The target is a Core-binding (CB) domain-containing protein from Planococcaceae.

Target sequence: MLGGYEAYRLKEGISPVTLVTELELLKAFVRFVNLRNNKQLEPYEIKPADVRAFLDQEKDKGLKASTVKRKMYHIRQYFHYLWKVGKVPVDFMPKFEYELVIEKQPATLLYADFAKEKRKVLQYPTLALNAKLYFLFAMAGFRMREIERLQSKHFRDLGDRIEMNFVTSQDVFWQLIFEDSAEVAVIVQAMERALFREHDYLVASDKKYGPDYLRNNMKEIYLGLTSLLPKRFKTEEVRMAYIYDLYKVQEKSFDEMVELLGVTPMSLTSALKLVFESYK

Starting minibinder: SIEEKLKKLLEMVKEGAPKNDIYDLGSEIEDEMGDNFALEALLKDIYIGAFDNEELAEEIEDIIEGYKERQQ

Backbone model:
Amino acid sequence: MLGGYEAYRLKEGISPVTLVTELELLKAFVRFVNLRNNKQLEPYEIKPADVRAFLDQEKDKGLKASTVKRKMYHIRQYFHYLWKVGKVPVDFMPKFEYELVIEKQPATLLYADFAKEKRKVLQYPTLALNAKLYFLFAMAGFRMREIERLQSKHFRDLGDRIEMNFVTSQDVFWQLIFEDSAEVAVIVQAMERALFREHDYLVASDKKYGPDYLRNNMKEIYLGLTSLLPKRFKTEEVRMAYIYDLYKVQEKSFDEMVELLGVTPMSLTSALKLVFESYK
Amino acid sequence: SIEEKLKKLLEMVKEGAPKNDIYDLGSEIEDEMGDNFALEALLKDIYIGAFDNEELAEEIEDIIEGYKERQQ
Repeated sequence: MLGGYEAYRLKEGISPVTLVTELELLKAFVRFVNLRNNKQLEPYEIKPADVRAFLDQEKDKGLKASTVKRKMYHIRQYFHYLWKVGKVPVDFMPKFEYELVIEKQPATLLYADFAKEKRKVLQYPTLALNAKLYFLFAMAGFRMREIERLQSKHFRDLGDRIEMNFVTSQDVFWQLIFEDSAEVAVIVQAMERALFREHDYLVASDKKYGPDYLRNNMKEIYLGLTSLLPKRFKTEEVRMAYIYDLYKVQEKSFDEMVELLGVTPMSLTSALKLVFESYK
Repeated sequence: SIEEKLKKLLEMVKEGAPKNDIYDLGSEIEDEMGDNFALEALLKDIYIGAFDNEELAEEIEDIIEGYKERQQ
């Protein structure tokens, strides 16, 4: 049943590691369907019910839905091969439906867990300014692709507060006020540092800025932050937690959240759907 | 379509395309699709070296499936 499949996949240029994994799964699948049907099946005798029963068995073992879905993908590739070489008259797998609820684990991260560390992080004497800035903006809902674009010209020092005016890649005007004295101090320090550089970028080095700096230095920034925080600092999880906090704890309206996050209404709708899936 | 761009992103990752090309297409998809925290994480994590190409492909496949489910 599997004799030609290995050669077929090698001819397609699959990596040896992936192929070993595929073959072990397919051997288990073939063994299962033969046992279930109490005989050695020909490929054309395998029914959708056999595939469903195998996936049900894998799910009943307590495997994650994503793992079961990957097994289904490999079986789908196998049946495509069987159809291509004439071993089955019809490939039923493209229309095969198997209901998997991909359960996202409830988010255990609360925004408050990071917010209570904010002043410690921003005022930590040996933490690099670029790491402080990344933390500050990530806590305000910025993504890496916004943070890499921030320049001194986007910020106005009003003394006791900082006004940000920024235009997103979606042409959304984003205005924020930073009033926390620790945040103000960090932003002012970055603006003053930029006066001595040949560019205006906040999260940068003397000679590298924008995409050339932040993308290439993310690992160093994360190591610096992780050394001070009880959890690994994952900006996407922090942003999800922030959106949940705005909605459920702070009770902001949809329109207020659009303004605070600098997003389109469509983007916020998408985010809230995902947040509610995670924070159920 | 967004689904077609996601499938192109999947093929780029499987082929080992440059990280910046993956990031640029992924950012375009984000602007069109709206927020997706898994995609946001992927676009950051490719620079941290947290995934190999097979793991990145699996993450994109999960994003595609989730997108299709939410379109119903």

All structures and binding outcomes here are computed predictions, with nothing measured experimentally.

Round 1 makes the binder mutation F37->Y, and predicted binding is far weaker. In the parent, the best design so far, F37 on helix 3 nestles among target R239, M240, I243, A271, L274 and V275. The variant cannot be placed reliably on the target, which suggests that this largely nonpolar patch has no room or partner for an added hydroxyl.

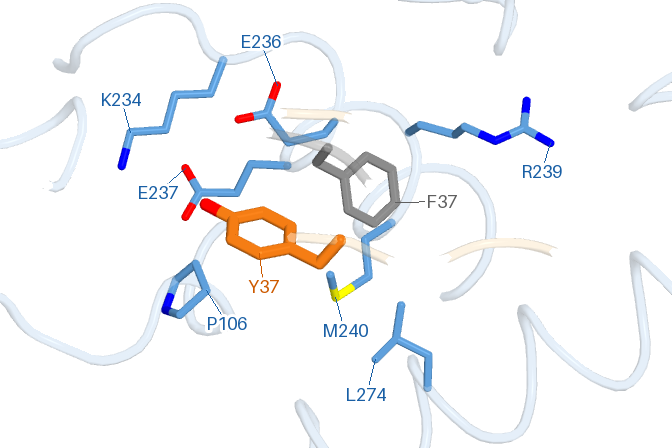
F37->Y near target E236, R239, M240 and L274, with the old side chain gray, the new one orange and target residues blue. In every panel, a dashed line is a polar contact in that particular model; the discussion ignores those that don't recur across predictions.

Round 2 combines D31->Q, F37->L and E61->D, and comes out far behind in the prediction. On helix 2, the parent's D31 forms a salt bridge with target R145 and hydrogen bonds with S169 and Q170, while its E61 has no steady partner. No dependable complex emerges. Removing the charge at 31 or the ring at 37 could be responsible, but the effects cannot be separated.

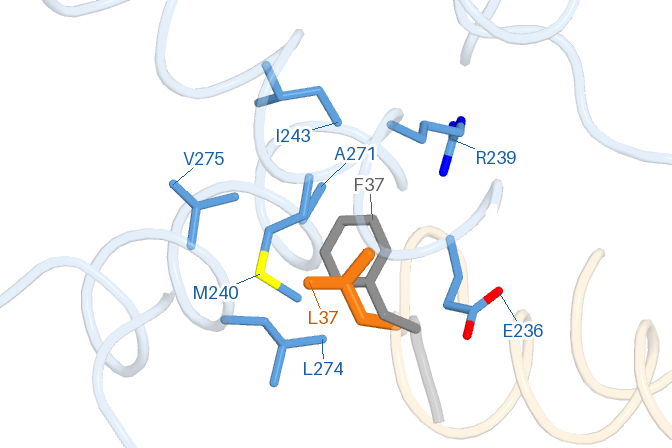
F37->L laid onto the parent's pose, among target R239, M240, I243, A271, L274 and V275.

Round 3 tries K44->R, I46->M and R70->E, and predicted binding is about unchanged, so the parent stays. Binder R44 keeps the lysine's salt bridge to target E236 and its contact with M218, but leaves M144. Binder position 46 has no steady contact either way, and position 70 lets go of target L274. Gains and losses elsewhere may roughly cancel.

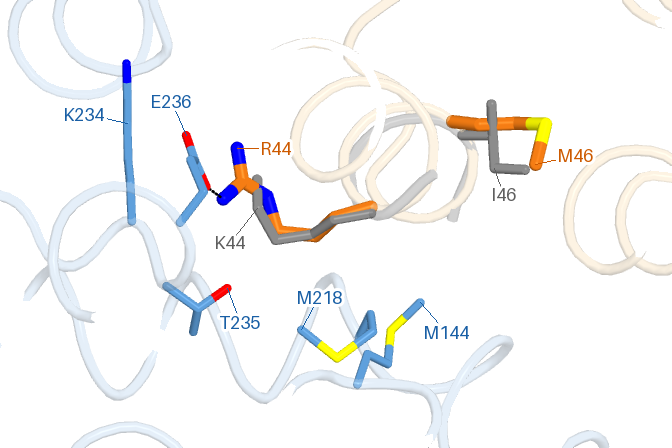
K44->R and I46->M, with the parent laid onto the new pose, near target M144, M218 and E236.

Round 4 introduces K14->R, E55->L and E58->D. The variant is expected to be a stronger binder and becomes the parent. Its R14, on helix 1, now rests against target V17. On helix 4, D58 trades a salt bridge with target R70 for a hydrogen bond and packing with T67, while L55 finds no steady partner. Binder D35 and I48 also gain contacts, with target S270 and M218 respectively. The broader footprint may help, though no single mutation can be credited.

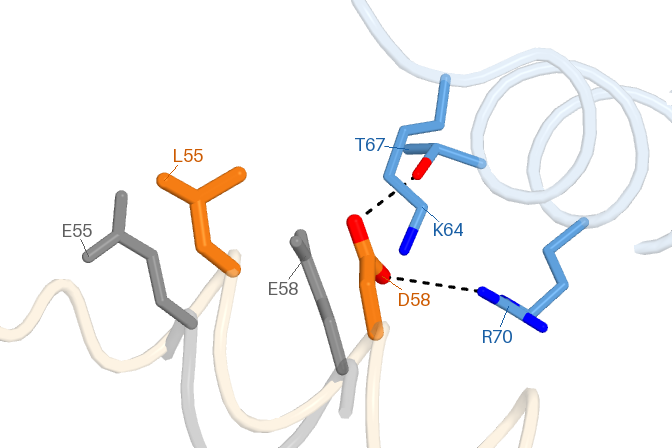
E58->D and E55->L, shown with target K64, T67 and R70.

In round 5, I48->R makes predicted binding much weaker. The isoleucine on helix 3 lies against target M218 and Y222, whereas the arginine loses both and sits close to target R232. Exchanging nonpolar packing for repulsion between positive charges is the likely cost.

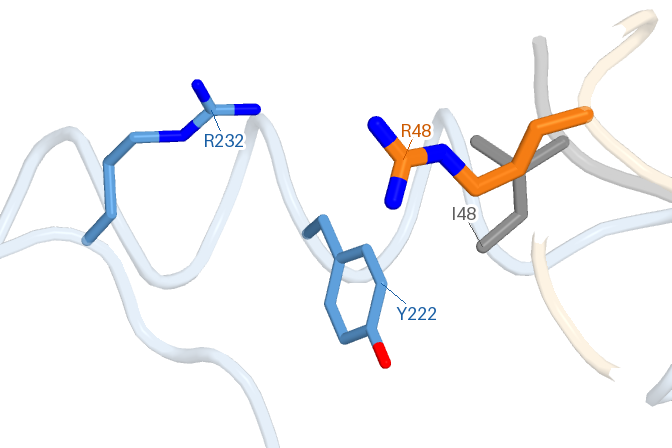
I48->R, with the parent laid onto the new pose, beside target Y222 and R232.

Round 6 brings together E15->M, Y23->D and D31->Q, and the result is expected to be a far weaker binder. The parent's E15 only grazes target V17, but its Y23 on helix 2 lies against target M144, R145 and R215 and hydrogen bonds to the R145 backbone. The variant has no trustworthy placement. A small aspartate probably cannot replace the ring's packing, although the change at 31 may also contribute.

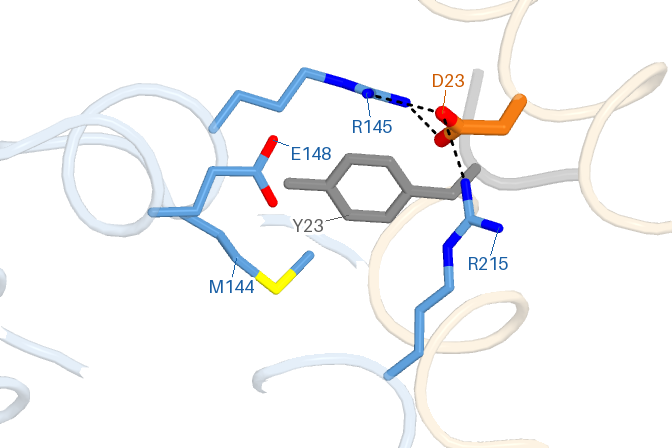
Y23->D among target M144, R145, E148 and R215.

With D31->Q, E32->S and D58->E, round 7 falls far behind in the prediction. Binder Q31 still touches target S169 and Q170, but loses the salt bridge to R145 and the hydrogen bond to S169. Binder position 32 brushes target M266 as before, and position 58 moves from target T67 to K69 and Y73. Every variant carrying Q31 has fared badly, which points to a need for the acid without isolating it.

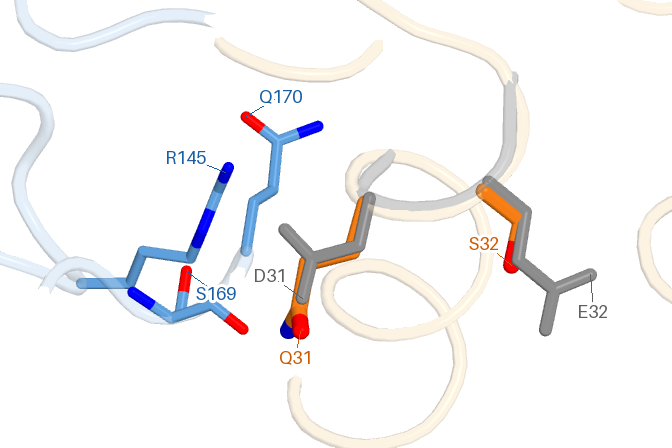
D31->Q and E32->S, with the parent laid onto the new pose, near target R145, S169 and Q170.

Round 8 tests E40->Q, and predicted binding is stronger, so the mutation is carried forward. The glutamate on helix 3 touches target R143 and E236 and forms a salt bridge with R239. Glutamine keeps only the R143 contact. Removing a negative charge beside target E236 may be worth more than the lost salt bridge.

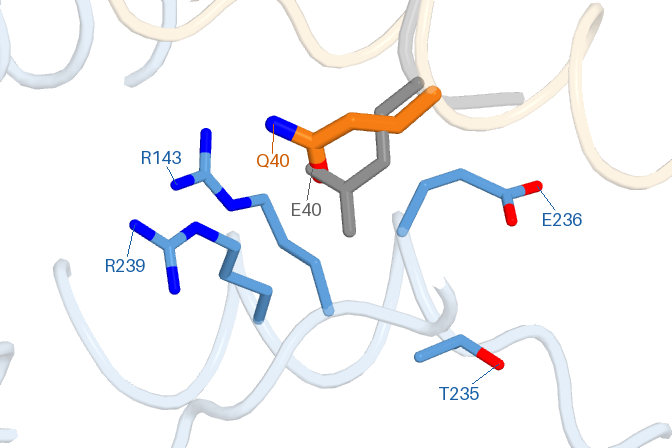
E40->Q beside target R143, T235, E236 and R239.

Round 9 makes D35->N, N36->Q and E61->R, giving much weaker predicted binding. In the loop before helix 3, the parent's D35 pairs with target R239 and contacts S270 and A271, while its N36 hardly reaches target L274. Binder E61 in this parent pairs with target R70. The variant's placement is uncertain, but neutralizing one acid and reversing another plausibly breaks both salt bridges.

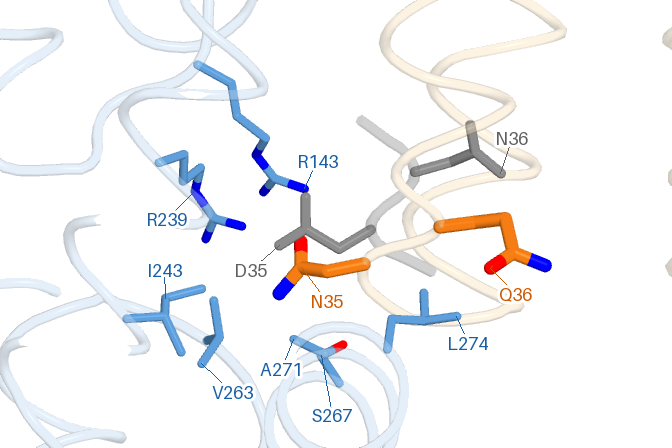
D35->N and N36->Q near target R143, R239, A271 and L274.

Round 10, with E30->L, Q40->D and E61->D, also comes out far behind in the prediction. On helix 2, L30 touches target R145 but cannot reproduce the glutamate's salt bridges to R143 and R145. Binder D40 makes only glancing contacts and puts an acid back near target E236. The shorter binder D61 no longer reaches target R70. Lost charge pairing is a likely shared cause.

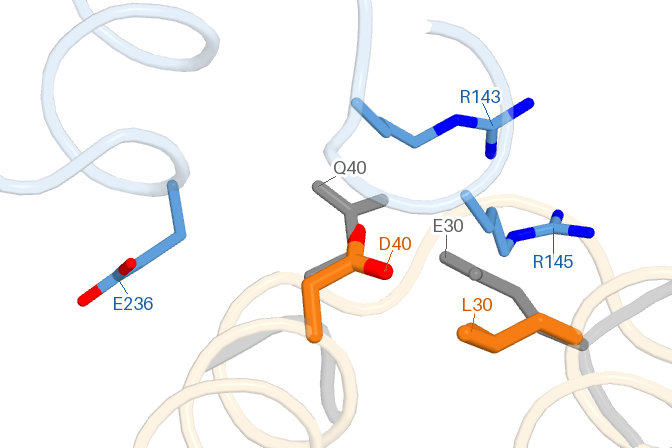
E30->L and Q40->D, with the parent laid onto the new pose, near target R143, R145 and E236.

In round 11, E30->A, Y47->F and D58->K yield what is expected to be a much weaker binder. The parent's E30 pairs with target R143 and R145, its Y47 leans on target R215, and its D58 now pairs with target R70. No reliable complex is found. Losing two acids that face arginines could explain this, leaving the role of the tyrosine hydroxyl unknown.

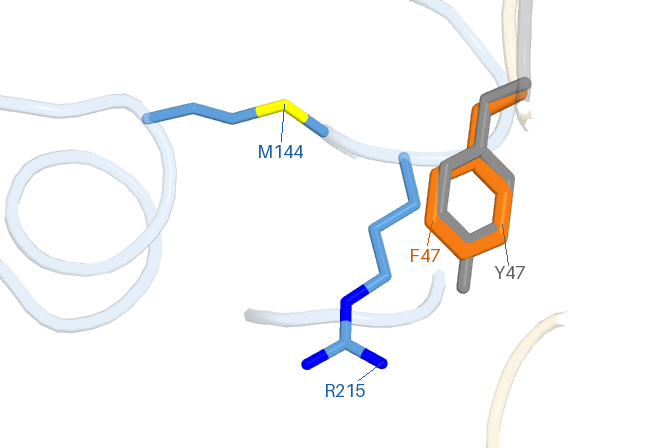
Y47->F laid onto the parent's pose, beside target M144 and R215.

Round 12 combines E11->Q, E15->D and K44->M, comes out ahead in the prediction and supplies the new parent. The helix 1 mutations give up contacts with target S15 and V17. On helix 3, M44 drops the lysine's salt bridge to target E236 and its contact with Y222, settling against M144 and M218. A flexible nonpolar side chain plausibly suits these two target methionines, though it is not tested alone.

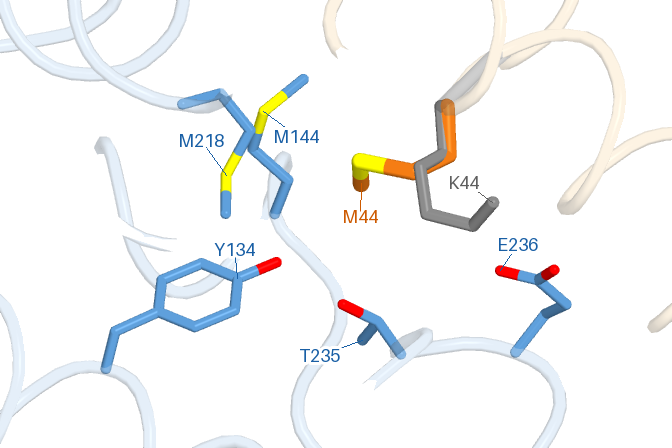
K44->M, with the parent laid onto the new pose, among target Y134, M144, M218 and E236.

Round 13 tries G34->N, and predicted binding is far weaker. The loop glycine just skims target S267, while asparagine presses against M266 and S267. The added contacts do not explain the decline. Perhaps the loop needs glycine's small size or backbone freedom.

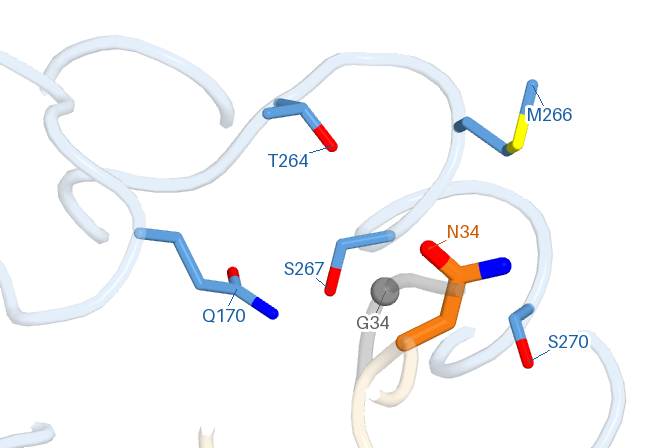
G34->N near target Q170, M266, S267 and S270.

Round 14 joins G34->N with F51->L and E54->F, and lands far behind in the prediction. Binder N34 again meets target M266 and S267, adding hydrogen bonds to S267 and S270, but neighboring binder D35 loses its salt bridge to target R143. Binder position 51 still has no steady contact, and F54 gains packing against target R70 and H74. Given round 13, N34 is the main suspect.

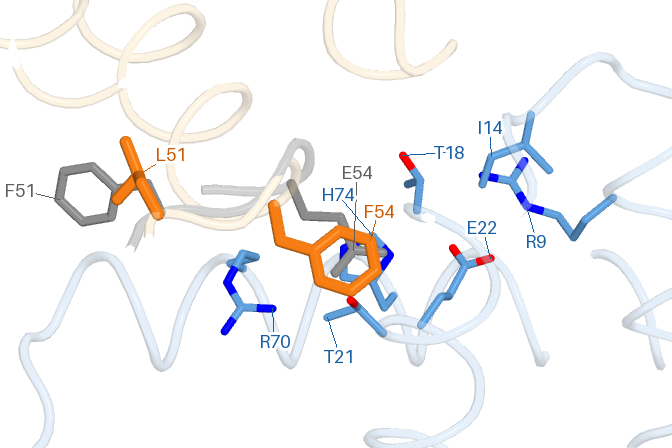
E54->F and F51->L, shown with target T21, E22, R70 and H74.

Round 15 tests E54->F alone, and predicted binding stays about level, so the parent is retained. The glutamate on helix 4 has no steady partner, while the ring reaches target T21 and H74. This extra packing seems to add little, and the result supports N34 as the liability in round 14.

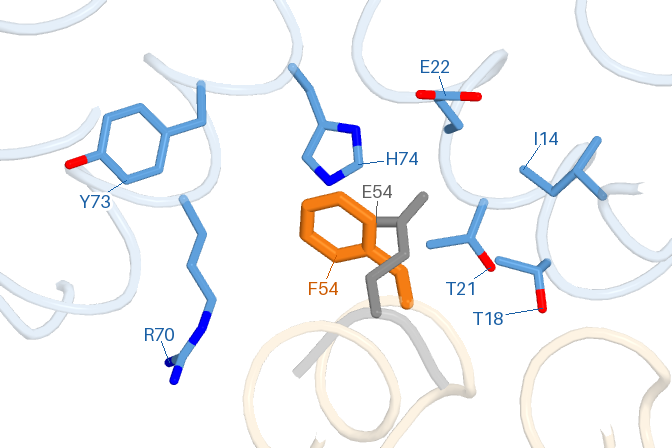
E54->F near target T18, T21, Y73 and H74.

The best design overall comes from round 12 and is expected to be a far stronger binder than the start. It carries E11->Q, K14->R, E15->D, E40->Q, K44->M, E55->L and E58->D, and its interface is modelled with confidence.

Final sequence: SIEEKLKKLLQMVRDGAPKNDIYDLGSEIEDEMGDNFALQALLMDIYIGAFDNELLADEIEDIIEGYKERQQ

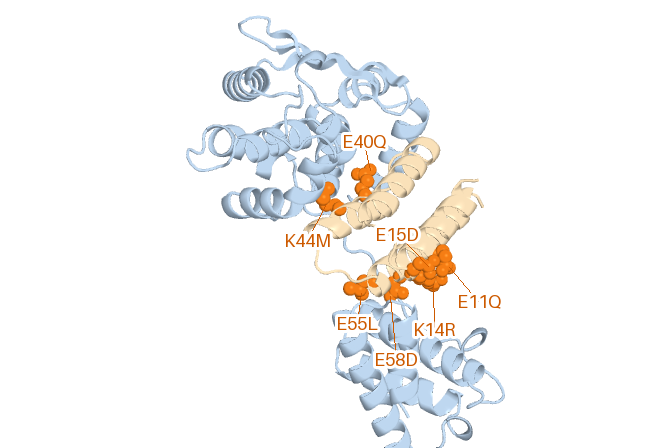
The whole final complex, with the target pale blue, the binder pale orange and side chains that differ from the start as orange spheres.

For this target, the predictions favor a binder that combines nonpolar packing with well-placed acids. Binder F37 fills the patch around target M240, I243 and L274. The binder's aromatic Y23 and Y47 cover target M144 and R215, while its nonpolar M44 and I48 meet the surface around target M218, although lysine and arginine are also accommodated at 44. Binder acids E30, D31 and D35 engage the cluster of target R143, R145 and R239. At binder position 40, beside target E236, neutral glutamine is preferred, and position 34 does better as glycine. The predictions argue against tyrosine at 37, arginine at 48 and asparagine at 34 and, from combined mutations only, against losing the ring at 23 or the acids that face target arginines.